# Shaping a nanobody against Cas2

How does a binder grip a helical surface that mixes positive charges, negative charges, polar amides and a little exposed hydrocarbon? Each polar group it buries gives up water and needs a new partner. That is the problem at this site on the CRISPR-associated endoribonuclease Cas2 from Actinomycetota.

Target sequence: MARRRYLLAYDIRDERRLRAVANCVEGYGHRMQYSVFICDLSPAELVFLRTDIDQLICHSEDSIMLIDLGSSDNPSGIVFLGRHQRLPDRGATII

Starting nanobody: QVQLVESGGGLAKPGGSLRLSCVATGTIYRVFARGWYRQAPGKDRELVAEIASNGRANYADSVKGRFTISRDDAKNAVYLQMSDLKSEDTAVYYCNIFARRSDSSSSGVVDYWGQGTRVTVSS

Backbone model:
Amino acid sequence: MARRRYLLAYDIRDERRLRAVANCVEGYGHRMQYSVFICDLSPAELVFLRTDIDQLICHSEDSIMLIDLGSSDNPSGIVFLGRHQRLPDRGATII
Amino acid sequence: QVQLVESGGGLAKPGGSLRLSCVATGTIYRVFARGWYRQAPGKDRELVAEIASNGRANYADSVKGRFTISRDDAKNAVYLQMSDLKSEDTAVYYCNIFARRSDSSSSGVVDYWGQGTRVTVSS
């Protein structure tokens, strides 16, 4: 199935959980800011990522935002001001 | 009833090597990380190395380039290869597993700890 690009941002209130969430998300995507990642995911990888995050976080204290930015072939309207990381190269998409 | 058993500690000379092993027994639910911490007398326990379930490893700055963490999922084991040992590496080393507390997603996470293995580096 085709991969889609997601922006993932998190706000984790505990240092131990924060380290674990960051390590988890680094396996799926590229860090853009301290707690903001770009992840190119298949539907299966998205399920795995959401399952891992759901099991790691404290649902009453922590928050995760996951935004679908569309297929890797779509231009995104991402605008950077100031210092920023280069967006990851578009991954191979199997059509 | 999770038990973590460390081995491989002992006496080493400066510049020497040791390999620590940790084997976990009991029911452990989803594991997110396995690691090694250490505590010298009069100091707080500090992270030495950890390896996440996706294979990513992190190290304390004081041990980068000298220590290597690895795991064997088939044996339910985690290892710390320590090379170029220094006197400041003298401590009790603790195995750690960070995992789900239970099969329920609402139960949260927990750190499991071993009893520790002593490493002494002296001339």

All structures and binding changes here come from computation, and none has been observed experimentally. Residues are numbered sequentially along each chain, without an antibody numbering scheme.

At the start, the binder's Glu50 pairs with the target's Arg16 and Arg19, and its Asp111 with Arg16. Binder Arg30 and Arg56 pair with target Asp52 and Glu26, respectively. Every swap is made in the nanobody and judged against the current lead, the best design so far.

## Alanine 33 to tyrosine

What is the predicted net effect of changing alanine 33 to tyrosine? A large loss in binding. This CDR1 alanine only grazes the target's Arg16, and the mutant has no reliable docked arrangement. There may be too little room for a ring.

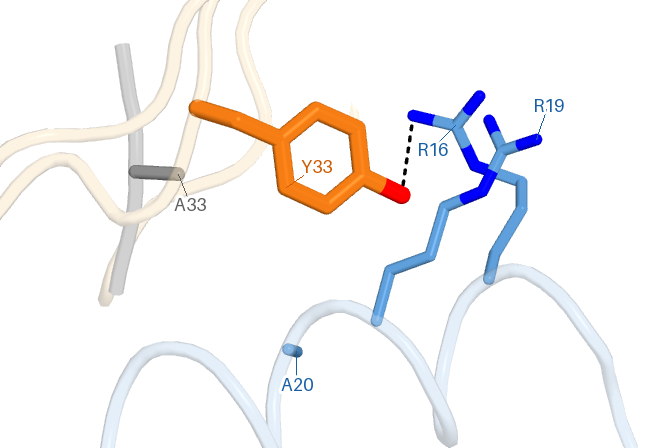
Alanine 33 to tyrosine, with the old side chain gray, the new one orange, and target Arg16, Arg19 and Ala20 blue. Throughout, dashed lines are the polar contacts of just the one model drawn; a bond that most other predictions lack is treated as absent in the text.

## Serine 105 to arginine

With serine 105 changed to arginine, is the binder expected to hold on as well? No, it holds less well. The CDR3 serine has no lasting target contact, and the mutant cannot be placed with confidence, so contacts leave the loss unexplained.

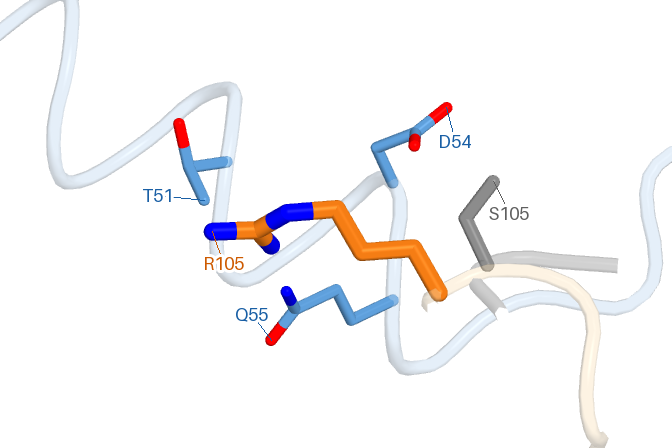
Serine 105 to arginine, overlaid on the earlier design's pose, near target Thr51, Asp54 and Gln55.

## Asparagine 96 to leucine

Is predicted binding impaired by changing asparagine 96 to leucine? Yes, severely. The CDR3 asparagine lightly touches the target's Arg16, while the mutant's position is uncertain. Leucine cannot hydrogen-bond through its side chain and probably makes a poor neighbor for that charge.

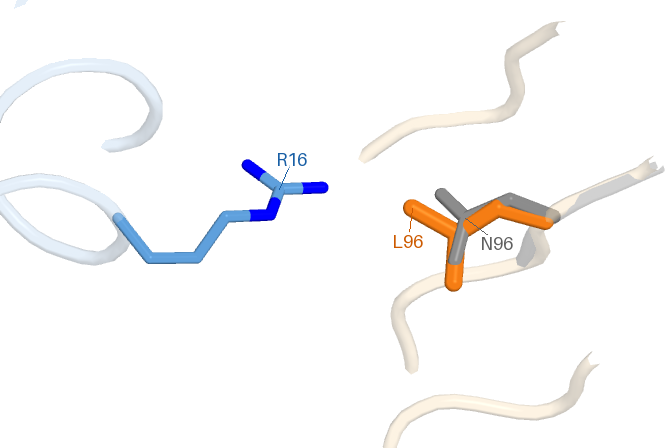
Asparagine 96 to leucine, overlaid on the earlier design's pose, beside target Arg16.

## Phenylalanine 98 to leucine

Would changing phenylalanine 98 to leucine be a step backward? Yes, predicted binding worsens. The CDR3 ring rests against the target's Arg16 and Ala20, and with leucine no dependable pose emerges. A flat aromatic face may suit arginine better than a smaller, branched chain does.

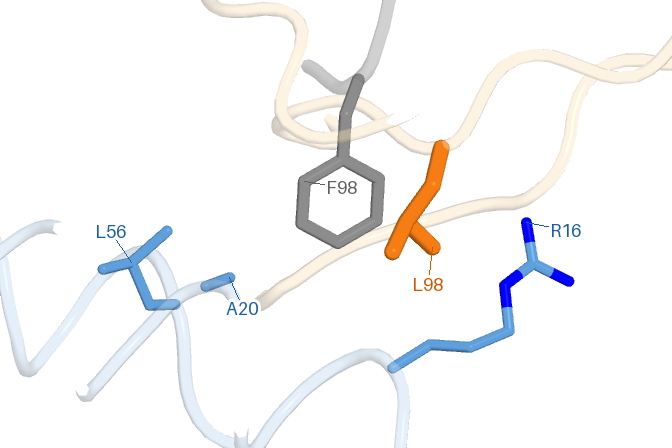
Phenylalanine 98 to leucine, with target Arg16, Ala20 and Leu56.

## Alanine 52 to glycine

Does changing alanine 52 to glycine make the binder less sticky? No, it is predicted to become stickier. Both residues merely brush the target's Asn23, so contacts do not explain the gain, though losing a methyl group may let CDR2 settle more comfortably. This mutant becomes the current lead.

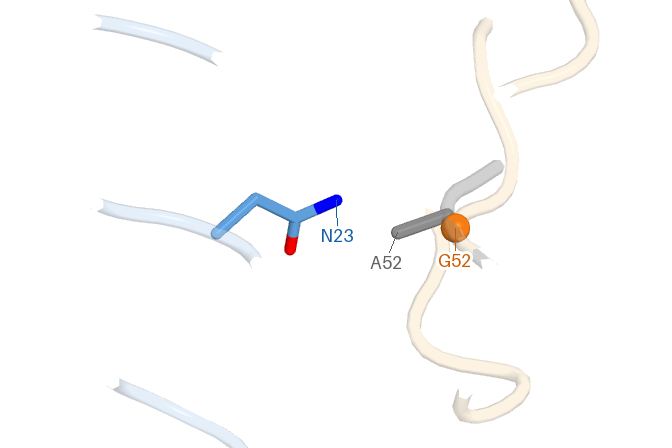
Alanine 52 to glycine, beside target Asn23.

## Arginine 56 to aspartate

Is changing arginine 56 to aspartate likely to hurt the interaction? Yes, badly, by prediction. In the current lead this CDR2 arginine makes only slight contact with the target's Glu26, and the mutant has no trustworthy placement. Putting a negative charge near that glutamate plausibly causes repulsion.

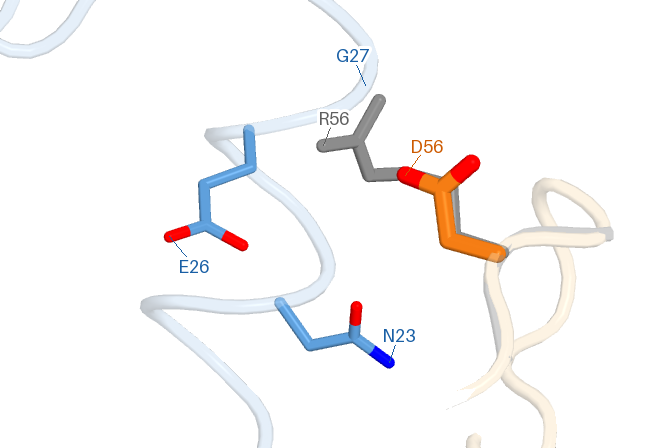
Arginine 56 to aspartate, overlaid on the earlier design's pose, near target Asn23, Glu26 and Gly27.

## Asparagine 54 to serine

What net effect is computed for changing asparagine 54 to serine? A gain in binding. The CDR2 asparagine hydrogen-bonds to the backbone of the target's Asn23. Serine keeps that link, nestles against Asn23 and adds hydrogen bonds, using its own backbone too. The backbone of binder Arg56 also joins in. The shorter side chain seems to let the loop approach closely, and the swap is carried forward alongside Gly52.

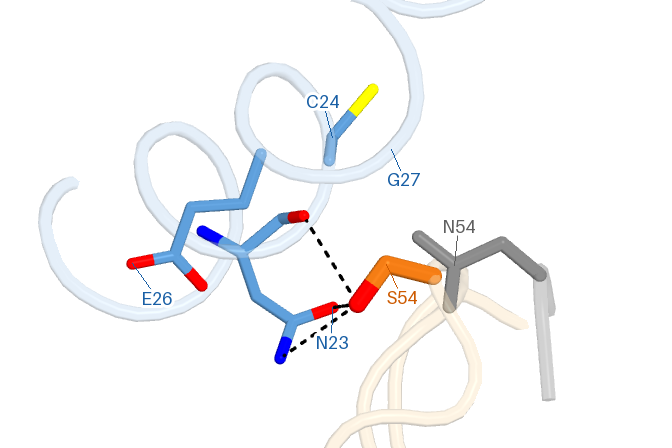
Asparagine 54 to serine, with target Asn23, Cys24, Glu26 and Gly27.

## Valine 109 to threonine

Does the valine 109 to threonine mutant hold on as well as before? No, its predicted grip is weaker. The CDR3 valine sits against the target's Leu56, whereas threonine only skims Leu56 and Gln55. The shapes are similar, so trading a methyl for a hydroxyl probably spoils a hydrophobic contact.

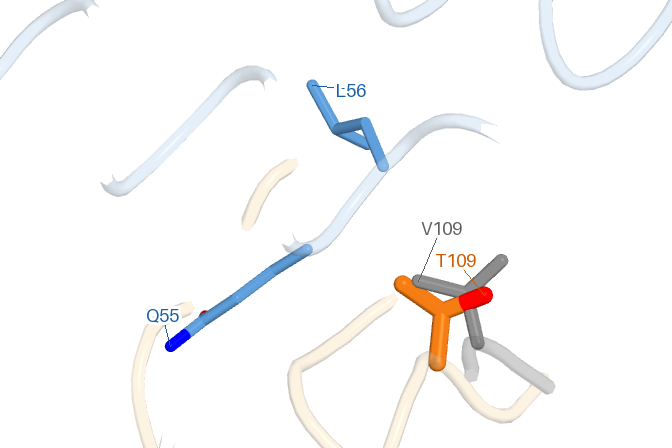
Valine 109 to threonine, with target Gln55 and Leu56.

## Serine 53 to asparagine

Is modelled binding impaired by changing serine 53 to asparagine? Yes. The backbone of this CDR2 serine hydrogen-bonds to the target's Asn23. Asparagine makes no stable contact, and neighboring Ser54 loses its packing and backbone-mediated bonds with Asn23. The swap appears to disturb the loop's shape.

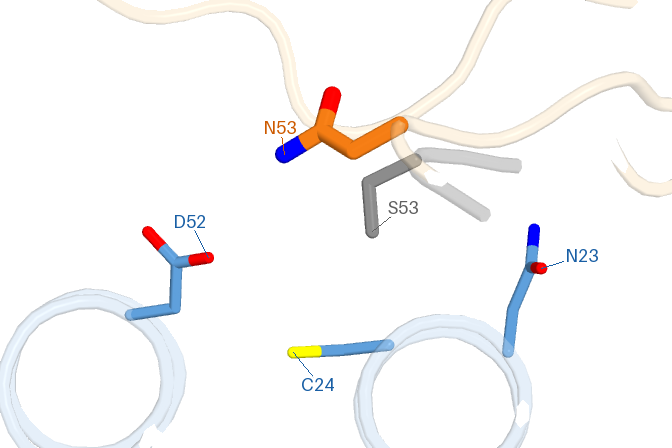
Serine 53 to asparagine, with target Asn23, Cys24 and Asp52.

## Arginine 30 to lysine

Would changing arginine 30 to lysine set the binder back? Yes, computed binding worsens. Both residues form a salt bridge from CDR1 to the target's Asp52, so the contacts offer no explanation. Conserving a charge does not guarantee an equivalent design.

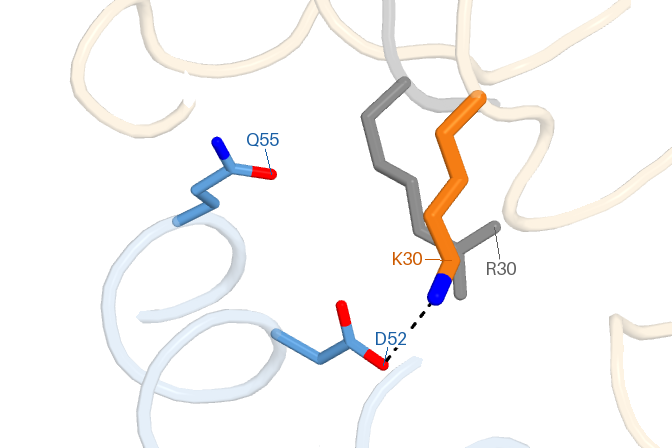
Arginine 30 to lysine, with target Asp52 and Gln55.

## Phenylalanine 32 to methionine

Is the phenylalanine 32 to methionine mutant less sticky? Yes, it is predicted to be far less so. The CDR1 ring lies against the target's Asp52, Gln55 and Leu56, while the mutant finds no convincing pose. Methionine is also hydrophobic, but its flexible chain probably cannot replace a broad, rigid ring.

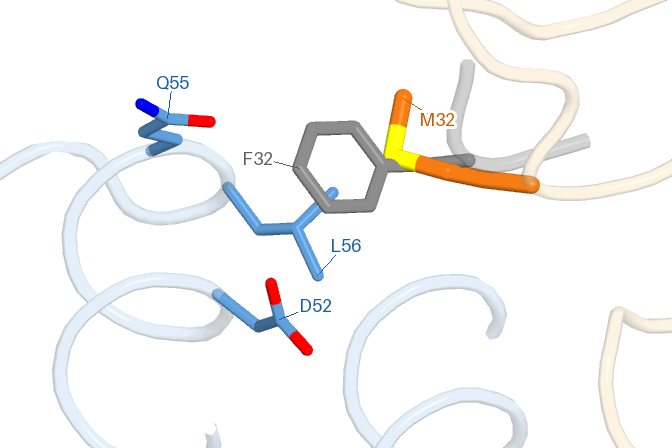
Phenylalanine 32 to methionine, with target Asp52, Gln55 and Leu56.

## Serine 54 to tyrosine

Is changing serine 54 to tyrosine likely to hurt? Yes, a large loss is predicted. Tyrosine reaches the target's Gly27 and Tyr28 and hydrogen-bonds to Tyr28 and Asp52, but abandons serine's contacts with Asn23. Binder Glu50 and Asn58 gain bonds to Asn23, while the backbones of Ser53 and Arg56 lose theirs. The new contacts apparently cannot repay displacing the loop.

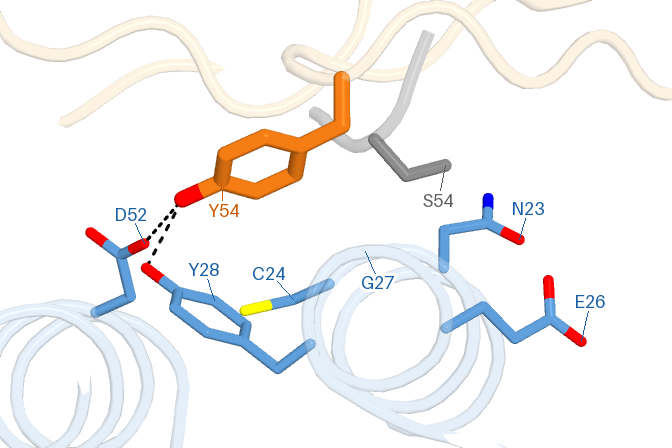
Serine 54 to tyrosine, with target Asn23, Cys24, Glu26, Gly27, Tyr28 and Asp52.

## Serine 53 to glycine

What is the net effect of changing serine 53 to glycine? A large predicted loss. Position 53 lets go of the target's Asn23, and binder Ser54 loses its hydrogen bonds there too. Since both larger and smaller replacements disrupt these bonds, serine probably helps hold the backbone in position.

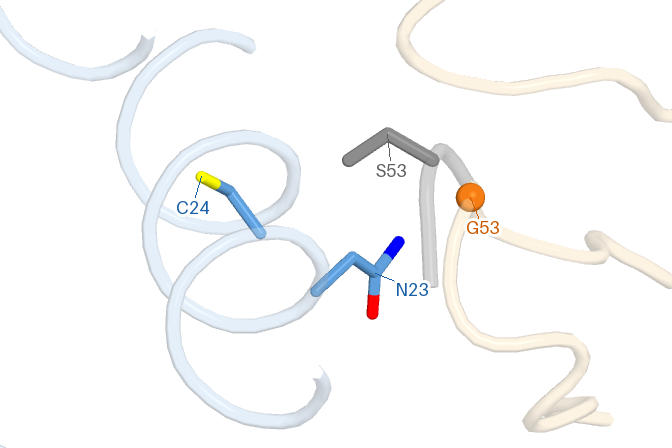
Serine 53 to glycine, with target Asn23 and Cys24.

## Arginine 30 to proline

With arginine 30 changed to proline, does the binder hold on as well? Yes, about as well, by prediction. The salt bridge to the target's Asp52 disappears, but proline leans on Gln55 and binder Phe98 gains contact with target Arg17. This packing may offset the lost charge pair. The current lead keeps arginine.

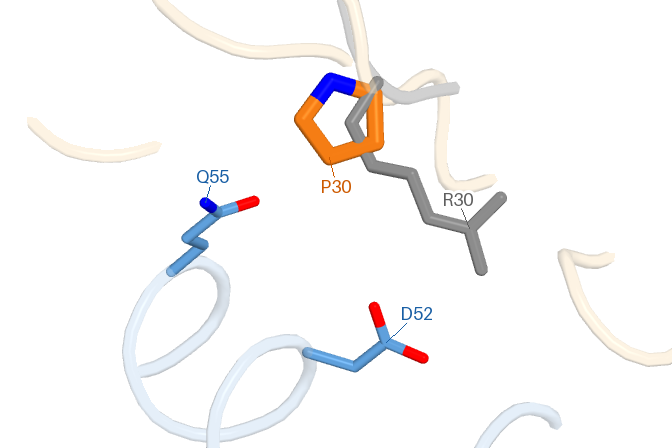
Arginine 30 to proline, with target Asp52 and Gln55.

## Arginine 100 to leucine

Is predicted binding impaired by changing arginine 100 to leucine? Not at all; it is enhanced. The CDR3 arginine lies against the target's Gln55 and hydrogen-bonds to its backbone. Leucine retains only the packing, perhaps at a lower cost in shedding water and immobilizing a long chain. Leu100 joins Gly52 and Ser54 in the current lead.

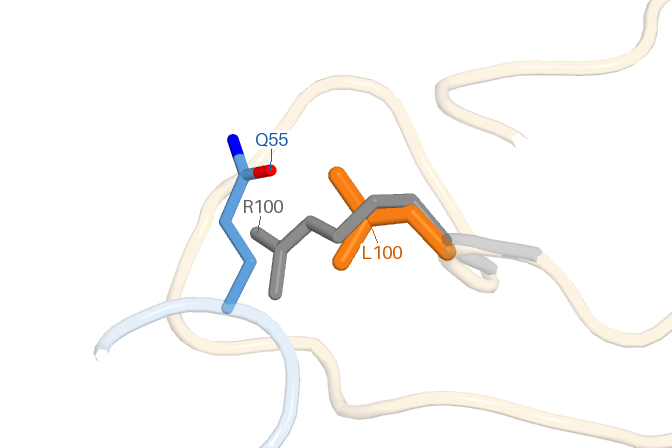
Arginine 100 to leucine, beside target Gln55.

## Serine 105 to threonine

Would changing serine 105 to threonine be a step backward? No, in the prediction it is more like standing still. The serine now hydrogen-bonds to the target's Gln55, and threonine packs there instead, apparently an even trade. Serine stays.

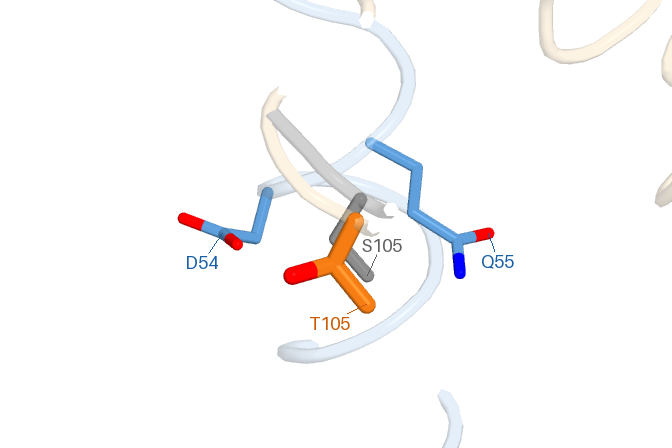
Serine 105 to threonine, with target Asp54 and Gln55.

## Phenylalanine 32 to histidine

Does changing phenylalanine 32 to histidine make the binder less sticky? Yes, much less, as computed. Histidine still touches the target's Asp52, Gln55 and Leu56 and adds a hydrogen bond to Gln55. Binder Ser105 gains packing on Gln55, but Val109 loses its packing on Leu56. Taken with methionine, this suggests that the spot needs both a ring and nonpolar character.

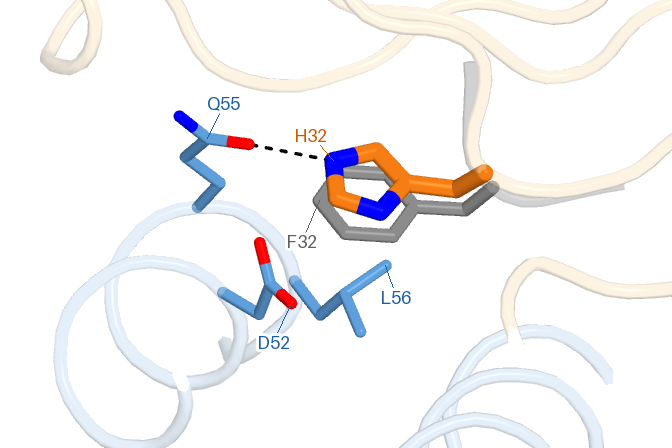
Phenylalanine 32 to histidine, with target Asp52, Gln55 and Leu56.

## What this target wants

The best design combines alanine 52 to glycine, asparagine 54 to serine and arginine 100 to leucine. It is predicted to bind far better than the start, with a confidently modelled interface.

Final nanobody: QVQLVESGGGLAKPGGSLRLSCVATGTIYRVFARGWYRQAPGKDRELVAEIGSSGRANYADSVKGRFTISRDDAKNAVYLQMSDLKSEDTAVYYCNIFALRSDSSSSGVVDYWGQGTRVTVSS

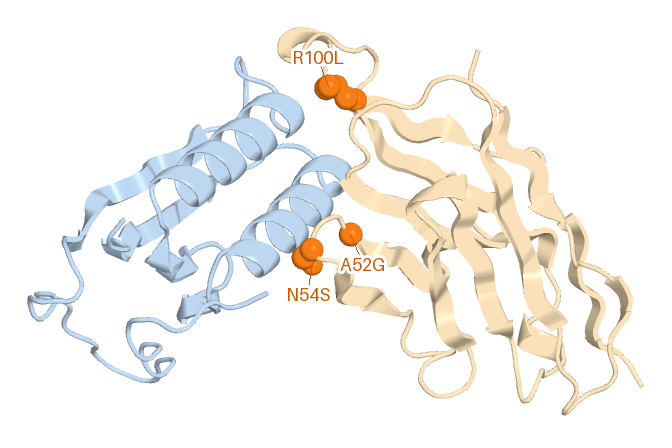
The final complex, with the target pale blue, the binder pale orange and side chains that differ from the start as orange spheres.

Around the target's Asn23, the predictions favor a compact CDR2, with Gly52, Ser53 and Ser54 supporting close hydrogen bonding. Against target Gln55 and Leu56 they favor nonpolar side chains: the binder's Phe32, Leu100 and Val109. Binder position 105 accepts serine or threonine but fares worse with arginine.

Near target Arg16, they favor aromatic Phe98, polar Asn96 and small Ala33. The binder's Glu50 and Asp111 supply opposing charges, while framework Tyr37 and Leu47 meet target Arg19, though these four are untested by swaps. Binder Arg56 complements target Glu26. The salt bridge from binder Arg30 appears replaceable, since proline does about as well, although lysine does not.

The predictions discourage bulk at binder positions 33 and 54, an acid at 56, and polar replacements at 32 and 109. An added hydrogen bond is no sure improvement when it comes at the expense of nonpolar packing or the loop's fit around Asn23.